Biochemist: The starting design is an 85-residue minibinder against a chitin-binding type-4 domain-containing protein from Agrocybe chaxingu.

Target: MKNFAVLSLVISTVFFGSTSGHAIVTTPTPRKLGPAASAACGAAVYKVLNSDKTGPFEDNASNVKTFTPGQSIHFLVDIVAHHTGRANVSVVDLKTQKTIGTPLFNWPVYADNNLGPADWVKNETDFTVVLPDLGTHCQQAGTCAIQWWWYATSNKQTYQSCVDFVTP

Starting binder: SEAEEEFEEVRESNLDPDELIKALYEVAVELVEEEIRESGRGVSEEEKQEYVDEAAFLMREVFRERGLSDEAYYNLEYKFQRRFR

How does it sit?

Structural biologist: Every structure and outcome here is a computational prediction, not a measurement. The binder's third and fourth helices lie across target residues D78 to H83. From helix 3, D53 hydrogen-bonds to target H22 and H83, while R60 and R64 form salt bridges with target D78. From helix 4, Y73 and E77 meet target V80 to H82, and Y74 and Y78 rest against the target loop spanning G116 to W120.

Biochemist: What does F57→L/Y73→W do to the binder?

Structural biologist: It is expected to reduce affinity. In helix 3, L57 packs against target V80, which F57 only grazes. W73 also lies against V80 but loses tyrosine's hydrogen bond to that backbone, and binder Y74 loses its bond to target D78. The polar losses may outweigh the added packing. The starting design remains the parent sequence.

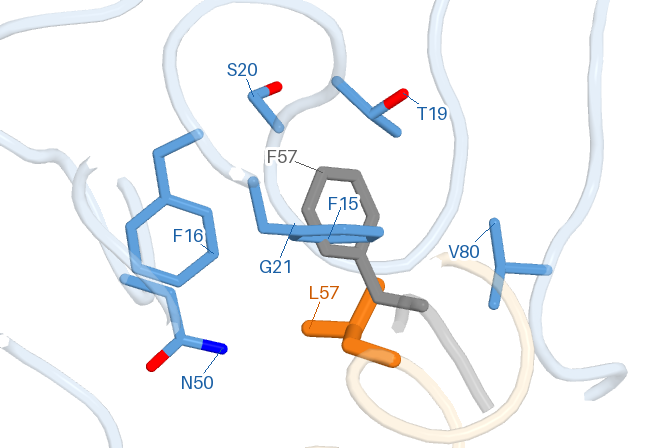
F57→L near target S20 and V80, with the old side chain gray, the new one orange and target residues blue. These views use one predicted model apiece and draw its polar contacts as dashes; a bond that most other predictions lack is treated as absent in the text.

Biochemist: And F57→V alone?

Structural biologist: That mutation is expected to enhance affinity, and it enters the parent sequence. Valine only brushes target T19, G21 and V80, so no new contact explains the gain. Perhaps a compact side chain lets the helix settle more comfortably.

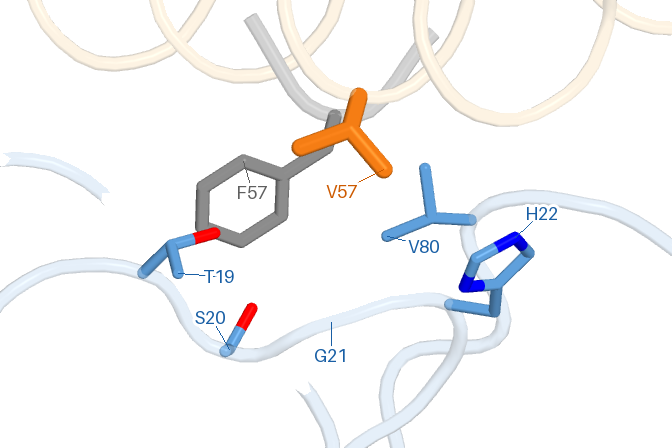
F57→V beside target T19, G21 and V80.

Biochemist: What about D53→K?

Structural biologist: A large reduction in affinity is expected, and no reliable binding arrangement emerges. Binder D53 hydrogen-bonds to target H22 and H83 and nestles against A81. Lysine is longer, positive and unable to accept hydrogen bonds, which probably suits these histidines poorly.

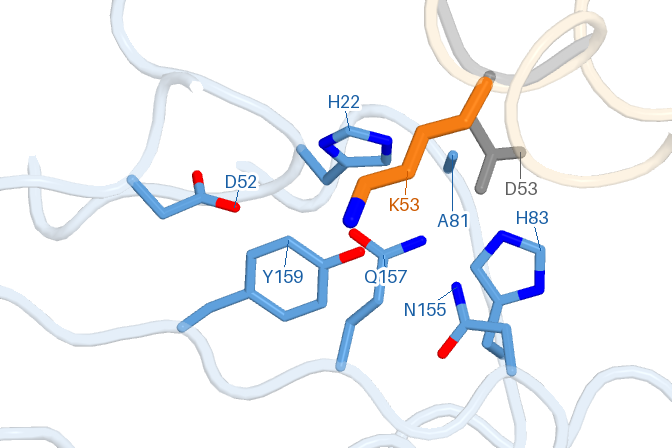
D53→K overlaid on the parent's pose, near target H22, A81 and H83.

Biochemist: How does S39→T/R85→L fare?

Structural biologist: It is expected to reduce affinity. Position 39, in helix 2, has no lasting target contact either way. The binder's terminal R85 hydrogen-bonds to the backbone of target N113, whereas leucine loses contact and the binder shifts. That makes R85→L the likelier cause.

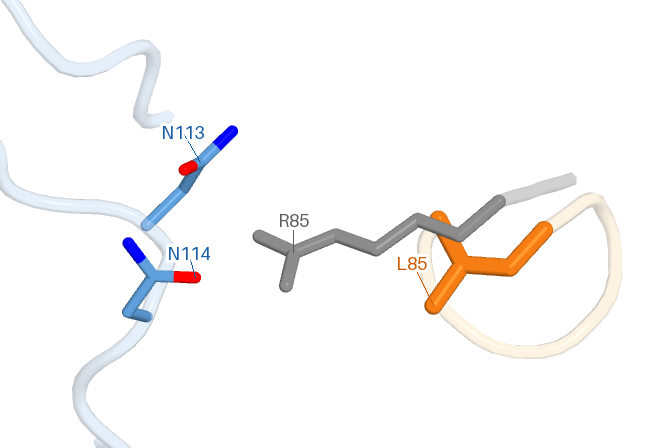
R85→L near target N113 and N114.

Biochemist: What happens with E8→V/A56→Y/R64→S/Q81→L?

Structural biologist: Affinity is expected to fall sharply, and the binder's placement becomes uncertain. Serine cannot replace R64's salt bridge to target D78, and tyrosine may crowd the spot where A56 skims target V80. Binder E8 and Q81 have little or no target contact beforehand. The blame cannot be divided.

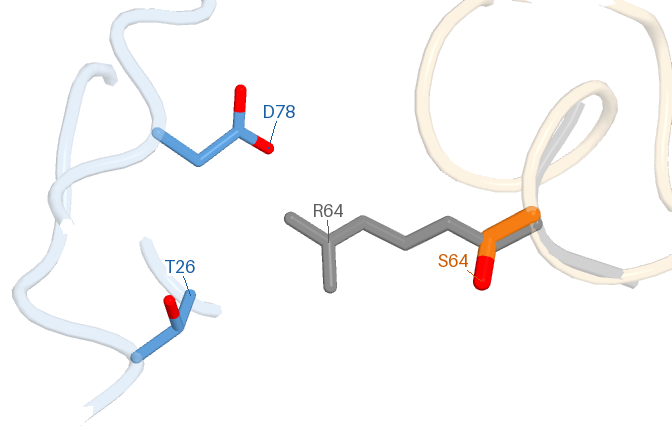
R64→S overlaid on the parent's pose, near target T26 and D78.

Biochemist: And E4→D/Q49→M/Y74→R/R85→N?

Structural biologist: This variant is expected to reduce affinity greatly and has no dependable pose. In the parent sequence, Q49 rests on target H83, Y74 engages target D78 and W120, and R85 reaches target N113, while E4 in helix 1 just grazes target L7. Changing so much together may destabilize the interface.

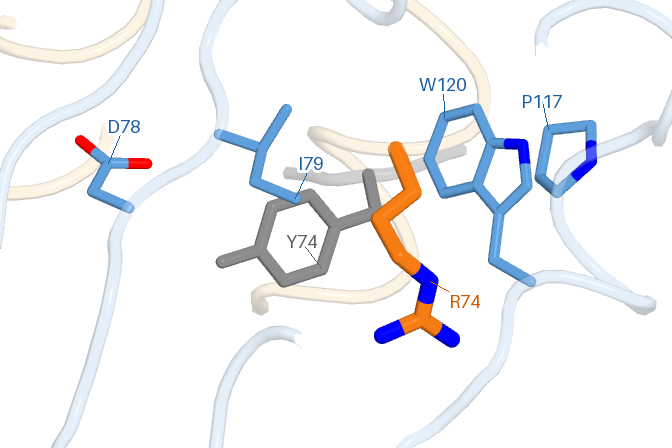
Y74→R near target D78, P117 and W120.

Biochemist: What comes of Y73→E/Y78→F?

Structural biologist: Much lower affinity is expected, with no clear docking position. Binder Y73 packs against target V80 and donates a hydrogen bond to its backbone; glutamate has neither the ring nor the donor. Phenylalanine keeps the ring that binder Y78 lays on target G116 and P117, so I suspect Y73→E more.

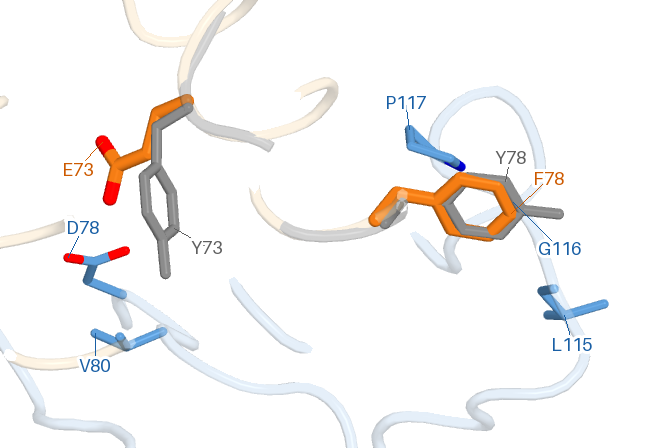
Y73→E/Y78→F overlaid on the parent's pose, near target V80, G116 and P117.

Biochemist: How about R41→G/Y74→E?

Structural biologist: The pair is expected to enhance affinity, and both join the parent sequence. Position 41 is in a binder loop without sustained target contact. E74 still packs against target W120 but loses tyrosine's hydrogen bond to target D78. The binder shifts, and its D53 no longer packs against target A81. These contacts don't account for the gain, though they suggest the Y74 bond is dispensable.

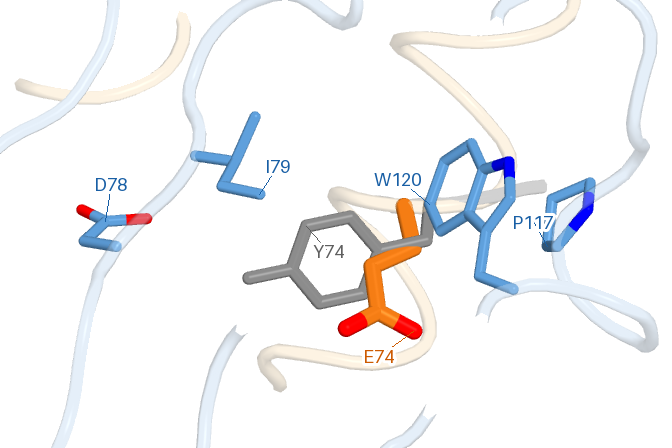
Y74→E near target D78 and W120.

Biochemist: What does E54→D/E77→L do?

Structural biologist: It is expected to reduce affinity substantially. Leucine keeps E77's packing against target V80 and A81, but loses target W120 and the hydrogen bonds to H82's side chain and backbone. In helix 3, D54 gives up packing on target F15 and only skims H22. As the binder moves, its Q81 picks up target H82 while its Q49 leaves H83. Q81 apparently cannot make up for the losses.

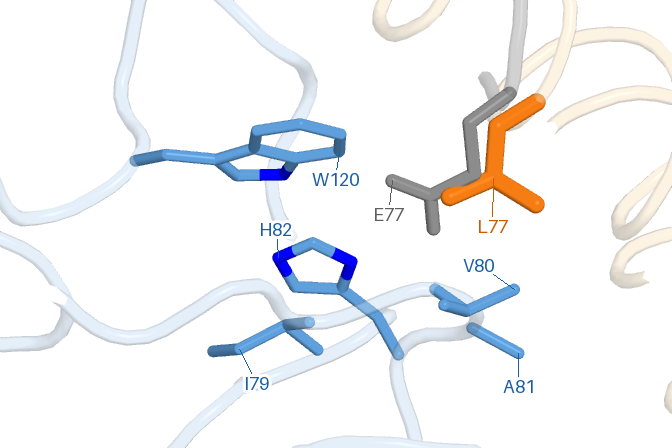
E77→L beside target V80, A81, H82 and W120.

Biochemist: And E61→Q?

Structural biologist: Affinity is expected to stay about the same, so the parent sequence stands. E61, in helix 3, packs against target S18 and hydrogen-bonds to its backbone. Glutamine keeps only a glancing contact in a shifted pose, suggesting that this bond adds little.

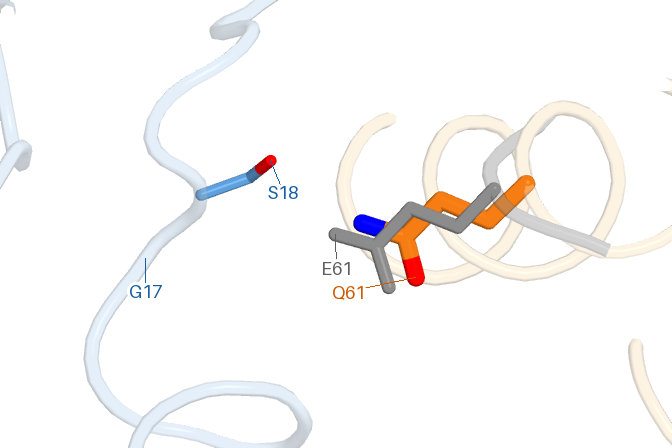
E61→Q near target G17 and S18.

Biochemist: What about E4→S?

Structural biologist: No real change in affinity is expected, and it is not kept. The binder repositions, trading glutamate's packing on target L7 for serine's on target F4. This contact with the target's N-terminal stretch looks interchangeable.

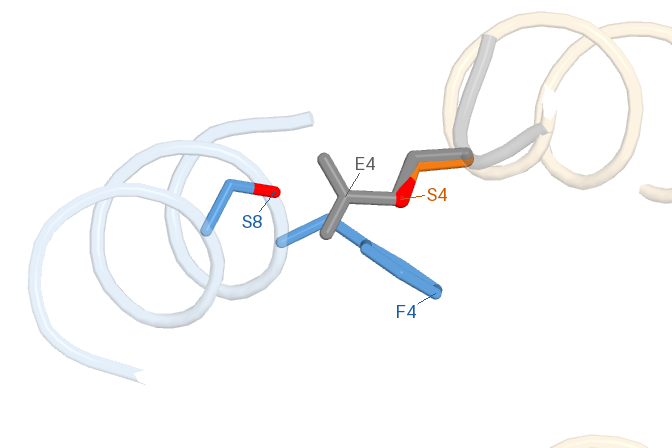
E4→S near target F4 and S8, with the earlier binder overlaid on the new pose.

Biochemist: How does E54→D/A56→L/E61→Q/Y78→F turn out?

Structural biologist: Together they are expected to enhance affinity, and all are carried forward. Binder L56 packs against target A81, where alanine merely grazed V80. Binder F78 still covers target G116 and P117, so the hydroxyl seems unnecessary. D54 leaves target F15, Q61 leaves target S18, and in the shifted pose binder Q81 hydrogen-bonds to the backbone of target H82.

The added hydrophobic packing is a plausible contributor, but it is not isolated. Since E54→D and Y78→F are tolerated here, suspicion for their earlier variants falls more on E77→L and Y73→E.

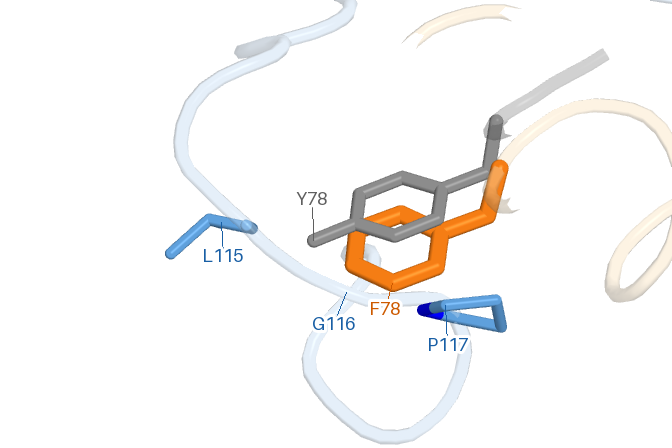
Y78→F against target L115, G116 and P117.

Biochemist: What happens with E4→Y/D53→S/Q81→A/R85→K?

Structural biologist: A steep drop in affinity is expected. Binder S53 still hydrogen-bonds to target H83 and also packs against H22. But binder A81 and K85 lose the backbone bonds to target H82 and N113, and Y4 loses a faint contact with target V6. The pose shifts, bringing binder E77 onto target W120 and taking Q49 off H83. The lost backbone bonds may matter, as may the loss of aspartate's charge.

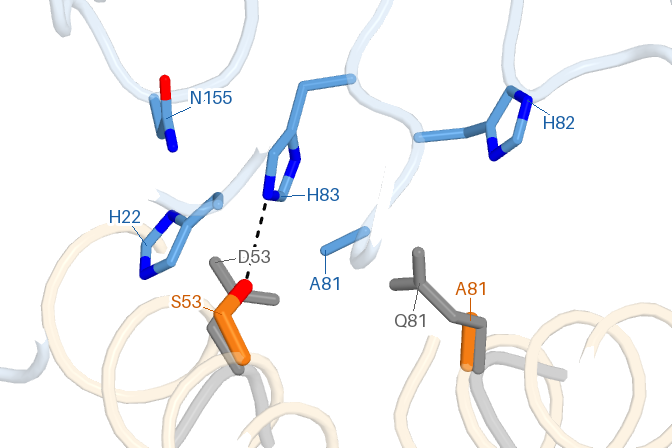
D53→S/Q81→A near target H22, H82 and H83.

Biochemist: And Q49→R/E77→K/F78→Q/Q81→T?

Structural biologist: This set is expected to reduce affinity severely, leaving no trustworthy pose. It changes binder E77 and Q81, which hydrogen-bond to target H82, and removes the ring lying on target G116 and P117. It also replaces Q49, which rests on target H83, with arginine. Added positive charge near those histidines is one possible problem among several.

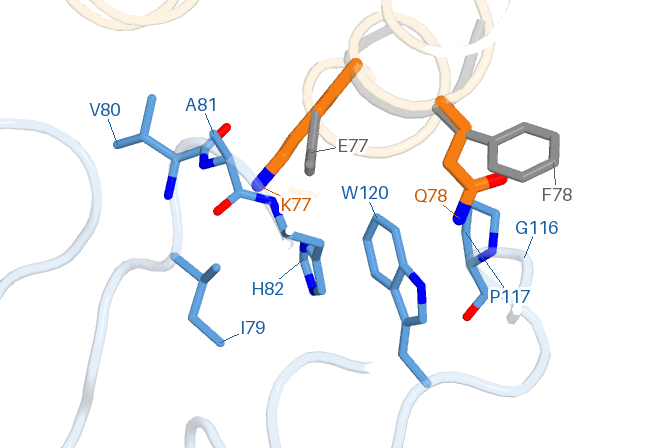
E77→K/F78→Q overlaid on the parent's pose, near target H82, G116 and P117.

Biochemist: What about D53→L/Y73→R/E74→D/F78→I?

Structural biologist: Affinity is expected to be far lower, and the complex is poorly defined. Leucine cannot make D53's hydrogen bond to target H83. The binder also loses its aromatic rings against target V80 and P117, and the shorter D74 may not reach target W120. Any of these could contribute.

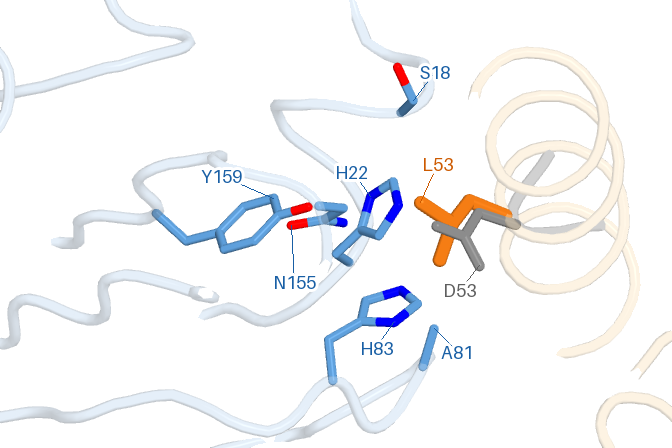
D53→L overlaid on the parent's pose, near target H22, A81 and H83.

Biochemist: How does Q49→D/E77→N fare?

Structural biologist: It is expected to reduce affinity markedly, with no convincing placement. Both side chains get shorter. Asparagine is polar but lacks E77's charge and may not reach target H82, while aspartate may lose Q49's packing against target H83. Polarity alone may not be enough here.

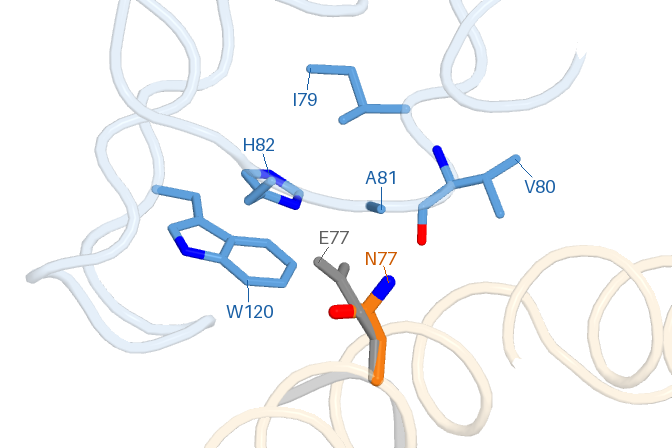
E77→N overlaid on the parent's pose, near target A81 and H82.

Biochemist: And E4→V/D54→G/R60→A/F78→Y?

Structural biologist: A major loss of affinity is expected, and the binder finds no settled position. Alanine removes R60's salt bridge to target D78 and its packing on V80, and glycine may loosen helix 3. Binder E4 and D54 make only marginal contacts, and tyrosine at binder position 78 has been compatible before. R60→A is therefore a leading suspect, though it is not tested alone.

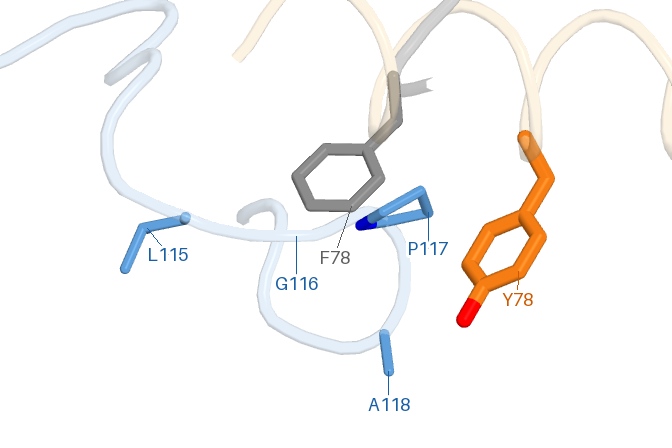
F78→Y overlaid on the parent's pose, near target G116 and P117.

Biochemist: Which design comes out best overall?

Structural biologist: The one carrying R41→G/E54→D/A56→L/F57→V/E61→Q/Y74→E/Y78→F. It is expected to have much higher affinity than the starting design, and its interface is predicted with confidence.

Final binder: SEAEEEFEEVRESNLDPDELIKALYEVAVELVEEEIRESGGGVSEEEKQEYVDDALVLMRQVFRERGLSDEAYENLEFKFQRRFR

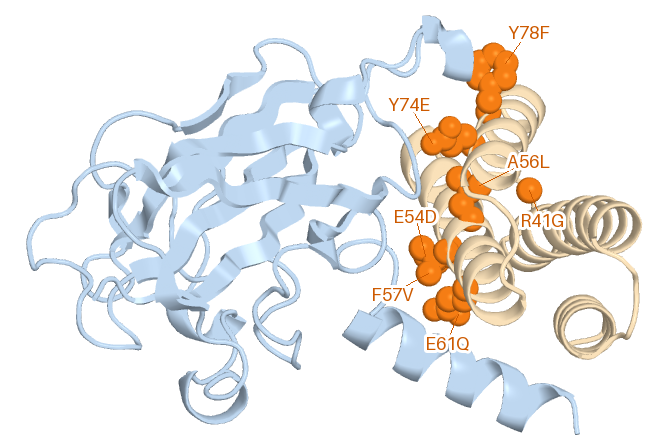
The final complex, with the target pale blue, the binder pale orange and side chains that differ from the start as orange spheres.

Biochemist: So what does this target want from a binder?

Structural biologist: The predictions favor acidic side chains facing its histidines, with binder D53 at target H83 and E77 at H82, and binder arginines 60 and 64 pairing with target D78. They also favor hydrogen bonds to the target backbone, from binder Y73 to V80, Q81 to H82 and R85 to N113.

Around those, the favored packing comes from binder Q49 on target H83, L56 on target A81, E74 on target W120 and an aromatic ring at 78 over target G116 and P117, with a compact valine at binder position 57. Binder positions 4 and 61 look forgiving.

The predictions disfavor lysine at binder position 53, replacing E77 or Y73, and removing the interface arginines. Most of that evidence comes from combined mutations; only the gain from F57→V and the loss from D53→K can be assigned to a single change.